# Nanobody replacements against a HicB-like protein

The target was the HicB-like antitoxin of toxin-antitoxin system domain-containing protein from Chlamydomonas.

Target sequence: MKVSFVGVHFVFGPEWNEIWVPDVGGACVMASSIDEAMADITSQLEACLEDYTDTGRDIPPASDEAKAMVKAADMLKDFQVEMPGAYPQPTAQHVVVVTCELMDGRDSANVPSSYVPSGPDKGKHQPIYAK

Starting nanobody, numbered sequentially: QVQLQESGGGLVQAGGSLRLSCAASGTIFSFNLMGWYRQAPGKERELVAGIFLRGITNYADSVKSRFTISRDNAKNTVYLQMNSLKPEDTAVYYCAAYSFNPNLASYWGQGTQVTVSS

Modelled complex:
Amino acid sequence: MKVSFVGVHFVFGPEWNEIWVPDVGGACVMASSIDEAMADITSQLEACLEDYTDTGRDIPPASDEAKAMVKAADMLKDFQVEMPGAYPQPTAQHVVVVTCELMDGRDSANVPSSYVPSGPDKGKHQPIYAK
Amino acid sequence: QVQLQESGGGLVQAGGSLRLSCAASGTIFSFNLMGWYRQAPGKERELVAGIFLRGITNYADSVKSRFTISRDNAKNTVYLQMNSLKPEDTAVYYCAAYSFNPNLASYWGQGTQVTVSS
């Protein structure tokens, strides 16, 4: 079964792209390009969700785009308090949709509200809107 | 239990060099960010240098060109080469590490004193 979450793409500098999926702890990646970041976050999200199903936990509910953007901004702010100066201010941030395959029999029970992309190309980078 | 252990601090004359090391133990995972902070008496803790898992580095302006950060992911160890030391570099230097997994967590060493005499 396919599941989707909203991710936030931060641009921190040249060849410094990060995608954070704020609803799923540990679903964060860093890459030199957005295309690489999208591929990496797809694999990372799948691994994080497998940990939920392997331990019998419910998969977290997916936020909409506005809520995911706020959550990711709050996570960055909290990190900047914990480790001041570690990250520069992002020069851009965009909403992305991250879709992965969830293979166990808990899909319908564990995803009470999954994000449904509005575009045709699930699993690809589709910047909708940032800020 | 994740533990960070600093070494290499000490007393050095201005213009001298020191190399700090920080080894992480109690984990099998690599950190997303490792780095060094410093705190002088009466001042706030400040970033000196950070190095991300993919090798991106970040330096305080006051140490650029004089300090070099590197990491050995196989040893879970971060290094700070400090050249052309100045009295203003005198501080306690703390190793820091950051992980996203399973939740956001920062880890801090006990600190090592660096004293640069004029």

All structures, and all gains, losses and ties described here, were computed rather than measured.

## 1. Ser30Arg + Asn101Ser + Leu104Ile

In the binder, Ser30 had no steady partner, Asn101 grazed target Gly26 and Gln44, and Leu104 rested on target Met75. The calculation was indifferent, so the starting design stayed. Arg30 found no partner, Ser101 still grazed Gly26 and Ile104 kept Met75, suggesting that little had changed.

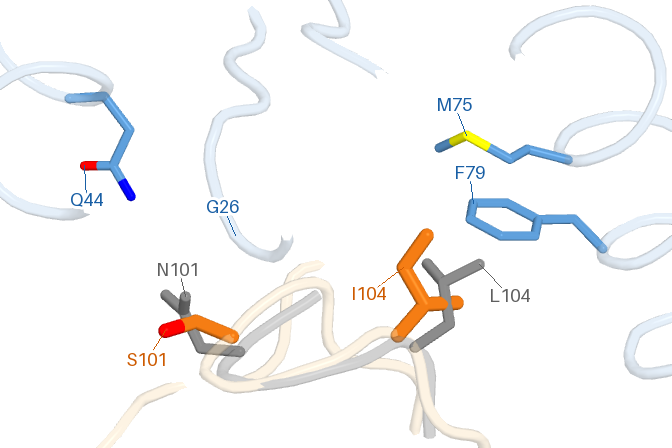
Leu104Ile and Asn101Ser, old side chains gray and new ones orange, with target Gly26 and Met75 in blue. Dashes in these pictures mark polar contacts in a single prediction; the text follows the consensus of the predictions, so the two can differ.

## 2. Ile56Lys + Phe100Val

Binder Ile56, in CDR2, lay against target Trp16, and Phe100, in CDR3, against target Trp20 and Cys28. The pair was disfavored by the calculation. No reliable pose emerged, so contacts could not show whether the added charge or the lost ring mattered.

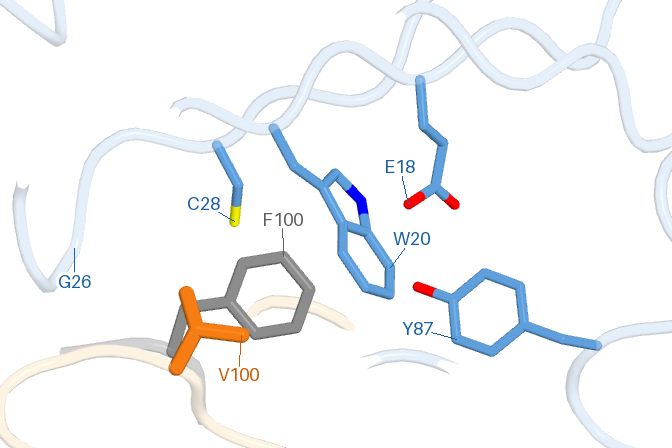
Phe100Val with target Trp20 and Cys28.

## 3. Arg54Asn + Tyr98Leu

Binder Arg54 touched target Met30 and formed salt bridges with Glu36 and Asp40, while Tyr98 met target Phe79 and Met83. The calculation favored this variant, which became the best design so far. In a shifted pose, Asn54 kept Met30, Leu98 kept Phe79, and binder Leu33 reached target Tyr87. The smaller side chains may have allowed a fit that outweighed the lost salt bridges.

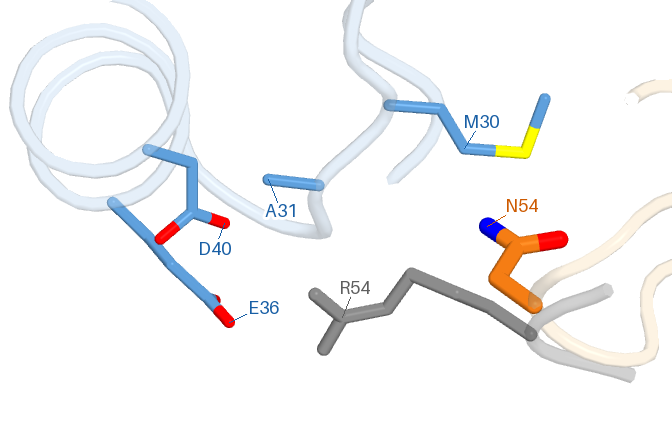
Arg54Asn with target Met30, Glu36 and Asp40.

## 4. Leu53Val + Asn54Ile + Leu98Tyr

Binder Leu53 brushed target Met30, Asn54 leaned on it, and Leu98 contacted target Phe79. Neither favored nor disfavored, these replacements were dropped. Ile54 added target Trp16, but the pose moved and binder Leu33 lost target Ala86 and Tyr87, perhaps an even trade.

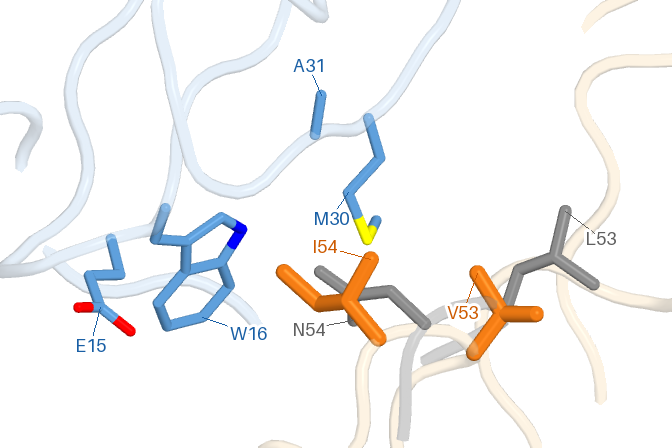
Asn54Ile and Leu53Val with target Trp16 and Met30.

## 5. Leu98Tyr + Phe100Ile

Binder Leu98 and Phe100 shared target Phe79, and Phe100 also met target Trp20 and Cys28. The calculation disfavored the variant. Tyr98 added target Met83, but Ile100 lost Phe79. The pose shifted, separating binder Leu33 from target Tyr87 and breaking the hydrogen bond from binder Asn58 to the target backbone at Ala86. These losses probably outweighed the gain.

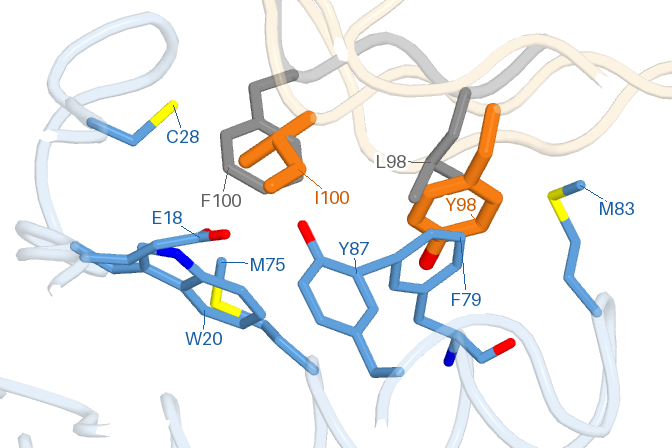
Leu98Tyr and Phe100Ile with target Trp20, Phe79 and Met83.

## 6. Phe52Leu + Leu98Asp + Ser106Ala

Binder Phe52 sat among target Trp16, Met30 and Tyr87, Leu98 touched target Phe79, and Ser106 hydrogen-bonded to target Glu82. This combination was strongly disfavored and gave no dependable pose. A carboxylate beside Phe79, a lost ring and a lost hydroxyl were all plausible costs.

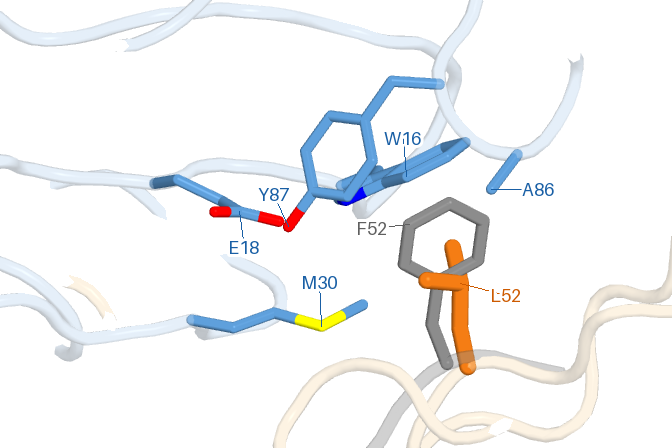
Phe52Leu with target Trp16, Met30 and Tyr87.

## 7. Phe100Val + Leu104Ile

Binder Phe100 contacted target Trp20, Cys28 and Phe79, while Leu104 reached only Phe79. Favored by the calculation, both replacements were carried forward. Val100 kept just Phe79, but Ile104 spread along the target helix over Met75, Asp78 and Phe79, and binder Ser106 gained hydrogen bonds to target Glu82. The shifted pose probably seated CDR3 better on this helix. Val100 had also appeared in variant 2, so the accompanying residues seemed to matter.

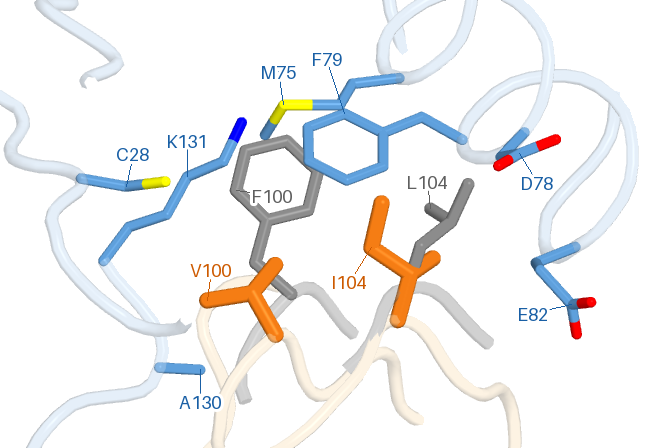
Phe100Val and Leu104Ile with target Met75, Asp78 and Phe79.

## 8. Ser30Arg + Ser99Asp + Ala105Thr

Binder Ser30 and Ser99 lacked steady contacts, and Ala105 skimmed target Glu82. The calculation favored the variant, making it the best design so far. The pose moved, yet Arg30 only grazed target Gln126, Asp99 had no steady partner and Thr105 still skimmed Glu82. The contacts did not explain the gain.

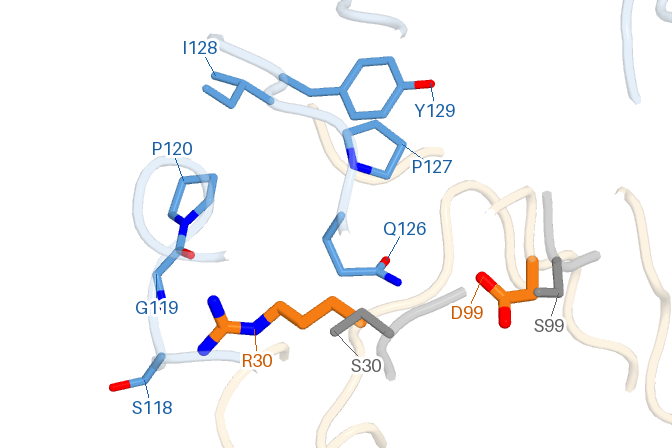
Ser30Arg and Ser99Asp with target Gln126 and Pro127.

## 9. Asn54Tyr + Ile104Val + Ser106Gly

Binder Asn54 rested on target Met30, Ile104 lay along the target helix, and Ser106 hydrogen-bonded to target Glu82. The calculation strongly disfavored these replacements. In the altered pose, Val104 kept its helix partners, but Tyr54 lost Met30 and Gly106 held Glu82 only through its own backbone. Losing the serine hydroxyl and the Met30 contact was the likely cost.

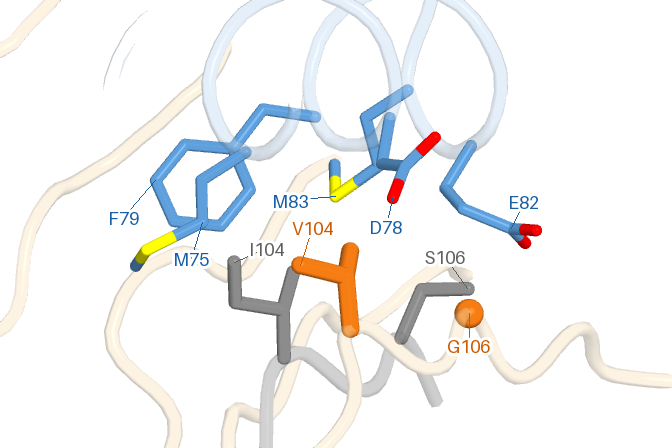
Ile104Val and Ser106Gly with target Met75, Phe79 and Glu82.

## 10. Phe29Leu + Asn32Asp

In the binder's CDR1, Phe29 lay on target His125 and Gln126, and Asn32 lightly touched target Cys28, Tyr87 and Pro127. This variant was disfavored. Asp32 hydrogen-bonded to target Tyr129, but Leu29 merely grazed target Lys122, and binder Leu33 and Leu98 lost target Ala86 and Tyr87, respectively. The new bond apparently did not repay the lost packing.

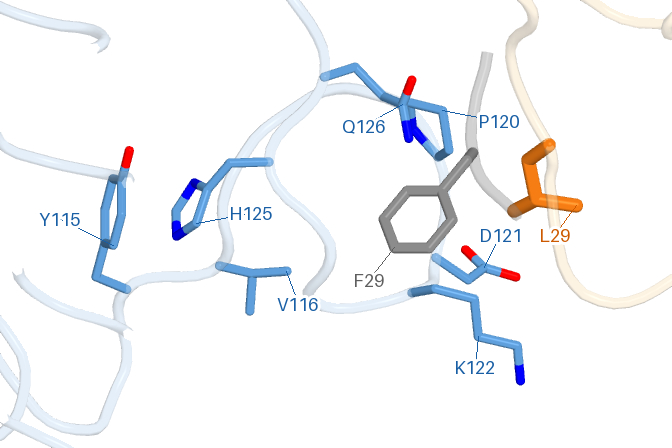
Phe29Leu with target Lys122, His125 and Gln126.

## 11. Asn32Tyr

Binder Asn32, with those same faint contacts, was now replaced alone. Tyrosine was favored by the calculation and retained. It lay against target Glu18, Cys28, Val29 and Phe79, hydrogen-bonding to Glu18 and the Val29 backbone. As the pose shifted, binder Asn54 and Val100 gained hydrogen bonds to the target backbone at Met30 and Gly26, respectively. A ring tipped with a hydroxyl probably suited this mix of nonpolar surface and polar strand atoms.

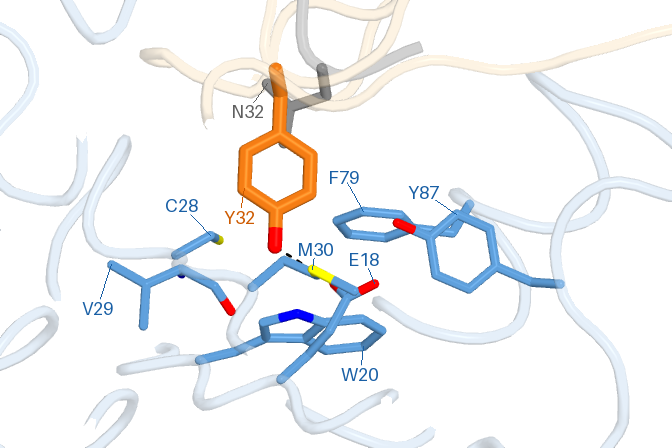
Asn32Tyr with target Glu18, Cys28, Val29 and Phe79.

## 12. Ile28His + Leu33Glu

Binder Ile28 had no steady contact, whereas Leu33 pressed against target Met83. The pair was strongly disfavored by the calculation, and no trustworthy pose remained. Placing a charge against nonpolar methionine was the likelier cause, though it was not tested alone.

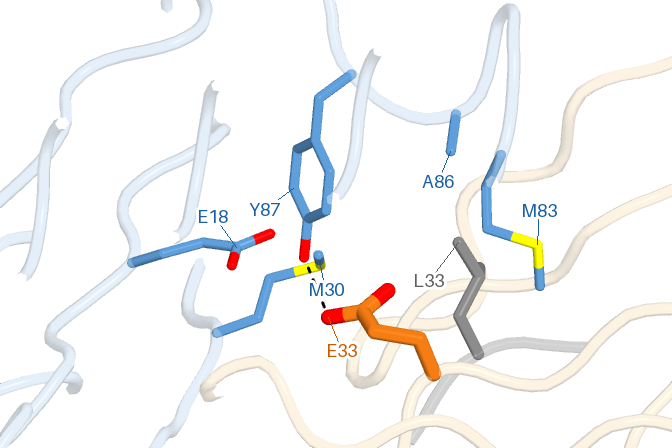
Leu33Glu with target Met83 and Tyr87.

## 13. Arg30Asn

Binder Arg30 brushed target Gln126 and Pro127. The calculation had no clear preference, and arginine stayed. Asn30 made similarly faint contacts with target Ile128 and Tyr129, suggesting a tolerant position at the rim.

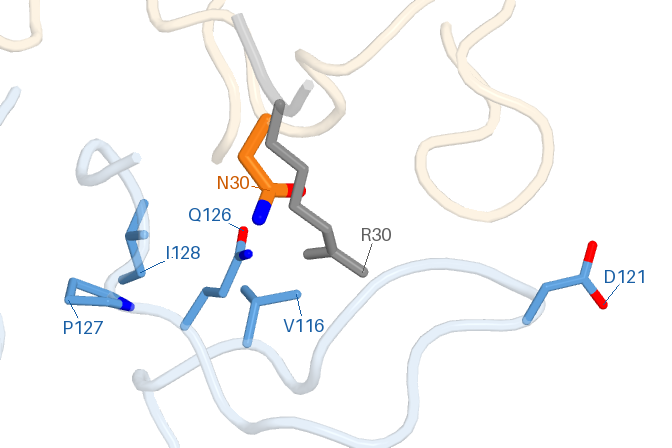
Arg30Asn with target Gln126, Pro127 and Ile128.

## 14. Phe29Ser + Asn101Asp

Binder Phe29 by now had no steady partner, and Asn101 rested on target Gly26. The calculation disfavored this variant by a wide margin. Ser29 grazed target Gln126 and Asp101 kept Gly26. Binder Tyr32 gained other packing, but it and Asn54 lost their hydrogen bonds to the target backbone at Val29 and Met30, which may explain the decline.

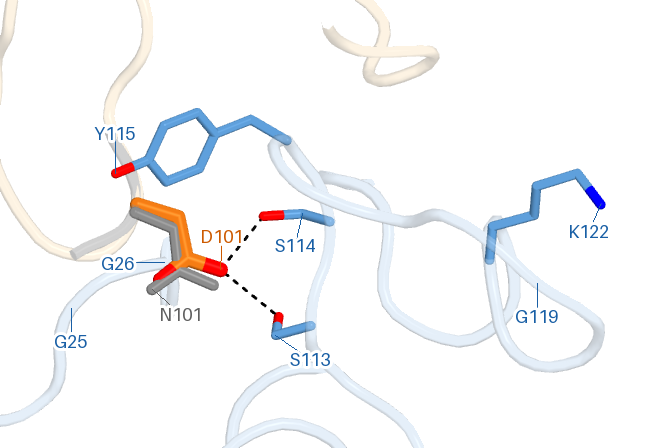
Asn101Asp with target Gly25 and Gly26.

## 15. Leu53Asn + Asn58Met

Binder Leu53 lay on target Tyr129, and Asn58 scarcely reached target Trp16. The variant was favored and became the best design so far. Asn53 had no steady contact, but Met58 settled against Trp16, and binder Tyr32 added a hydrogen bond to the target backbone at Met30. Flexible, nonpolar methionine plausibly suited the indole ring, although neither replacement was isolated.

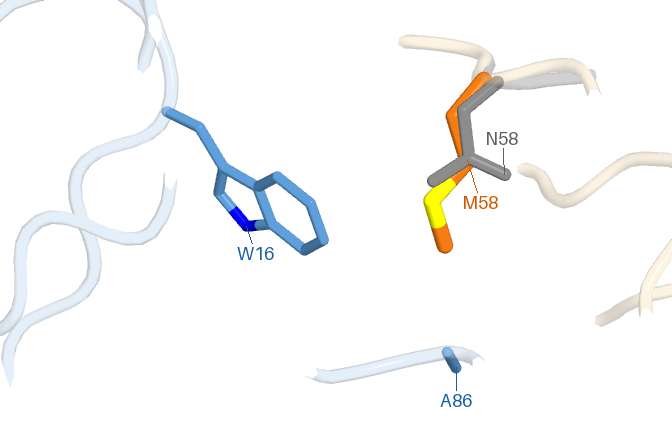
Asn58Met with target Trp16 and Ala86.

## 16. Phe52Tyr

Binder Phe52 contacted target Trp16 and Met30. The replacement was neutral in the calculation, so phenylalanine remained. Tyr52 kept Met30 and hydrogen-bonded to target Trp16, Glu18 and Tyr87. Those bonds perhaps only repaid the cost of removing water from the hydroxyl.

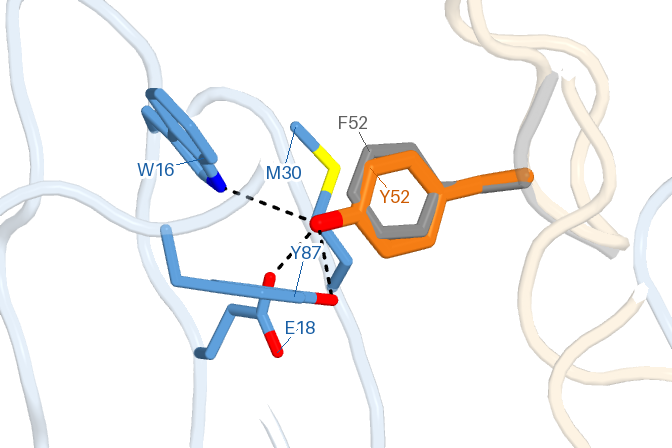
Phe52Tyr with target Trp16, Glu18, Met30 and Tyr87.

## The resulting design and what the predictions favored

Variant 15 was the best overall, strongly favored over the start and with a confidently predicted interface. It carried Ser30Arg + Asn32Tyr + Leu53Asn + Arg54Asn + Asn58Met + Tyr98Leu + Ser99Asp + Phe100Val + Leu104Ile + Ala105Thr.

Final sequence: QVQLQESGGGLVQAGGSLRLSCAASGTIFRFYLMGWYRQAPGKERELVAGIFNNGITMYADSVKSRFTISRDNAKNTVYLQMNSLKPEDTAVYYCAALDVNPNITSYWGQGTQVTVSS

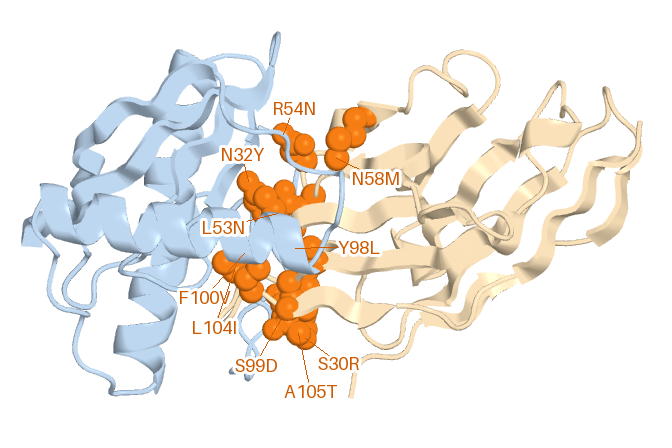
The final complex, target pale blue and binder pale orange, with side chains that differ from the start as orange spheres.

Along the target's strands, the predictions favored tyrosine at binder position 32, the only gain traced to a single replacement, joining packing with hydrogen bonds to target Glu18, Val29 and Met30. Nearby, an aromatic ring at 52 and nonpolar Ile56 and Met58 covered target Trp16 and Met30, while binder Asn54 bonded to the strand backbone.

Around target Met75, Phe79 and Met83, the favored binder offered aliphatic side chains at 33, 98, 100 and 104. Its Ser106 hydrogen-bonded to target Glu82, and its framework Tyr37 lay against target Met83 and Pro84.

The predictions disfavored variants with acidic residues at binder positions 32, 33, 98 or 101, lysine at 56, a smaller residue at 29, or no hydroxyl at 106, although each came with other replacements. Extra hydrogen bonds alone did not ensure a predicted gain.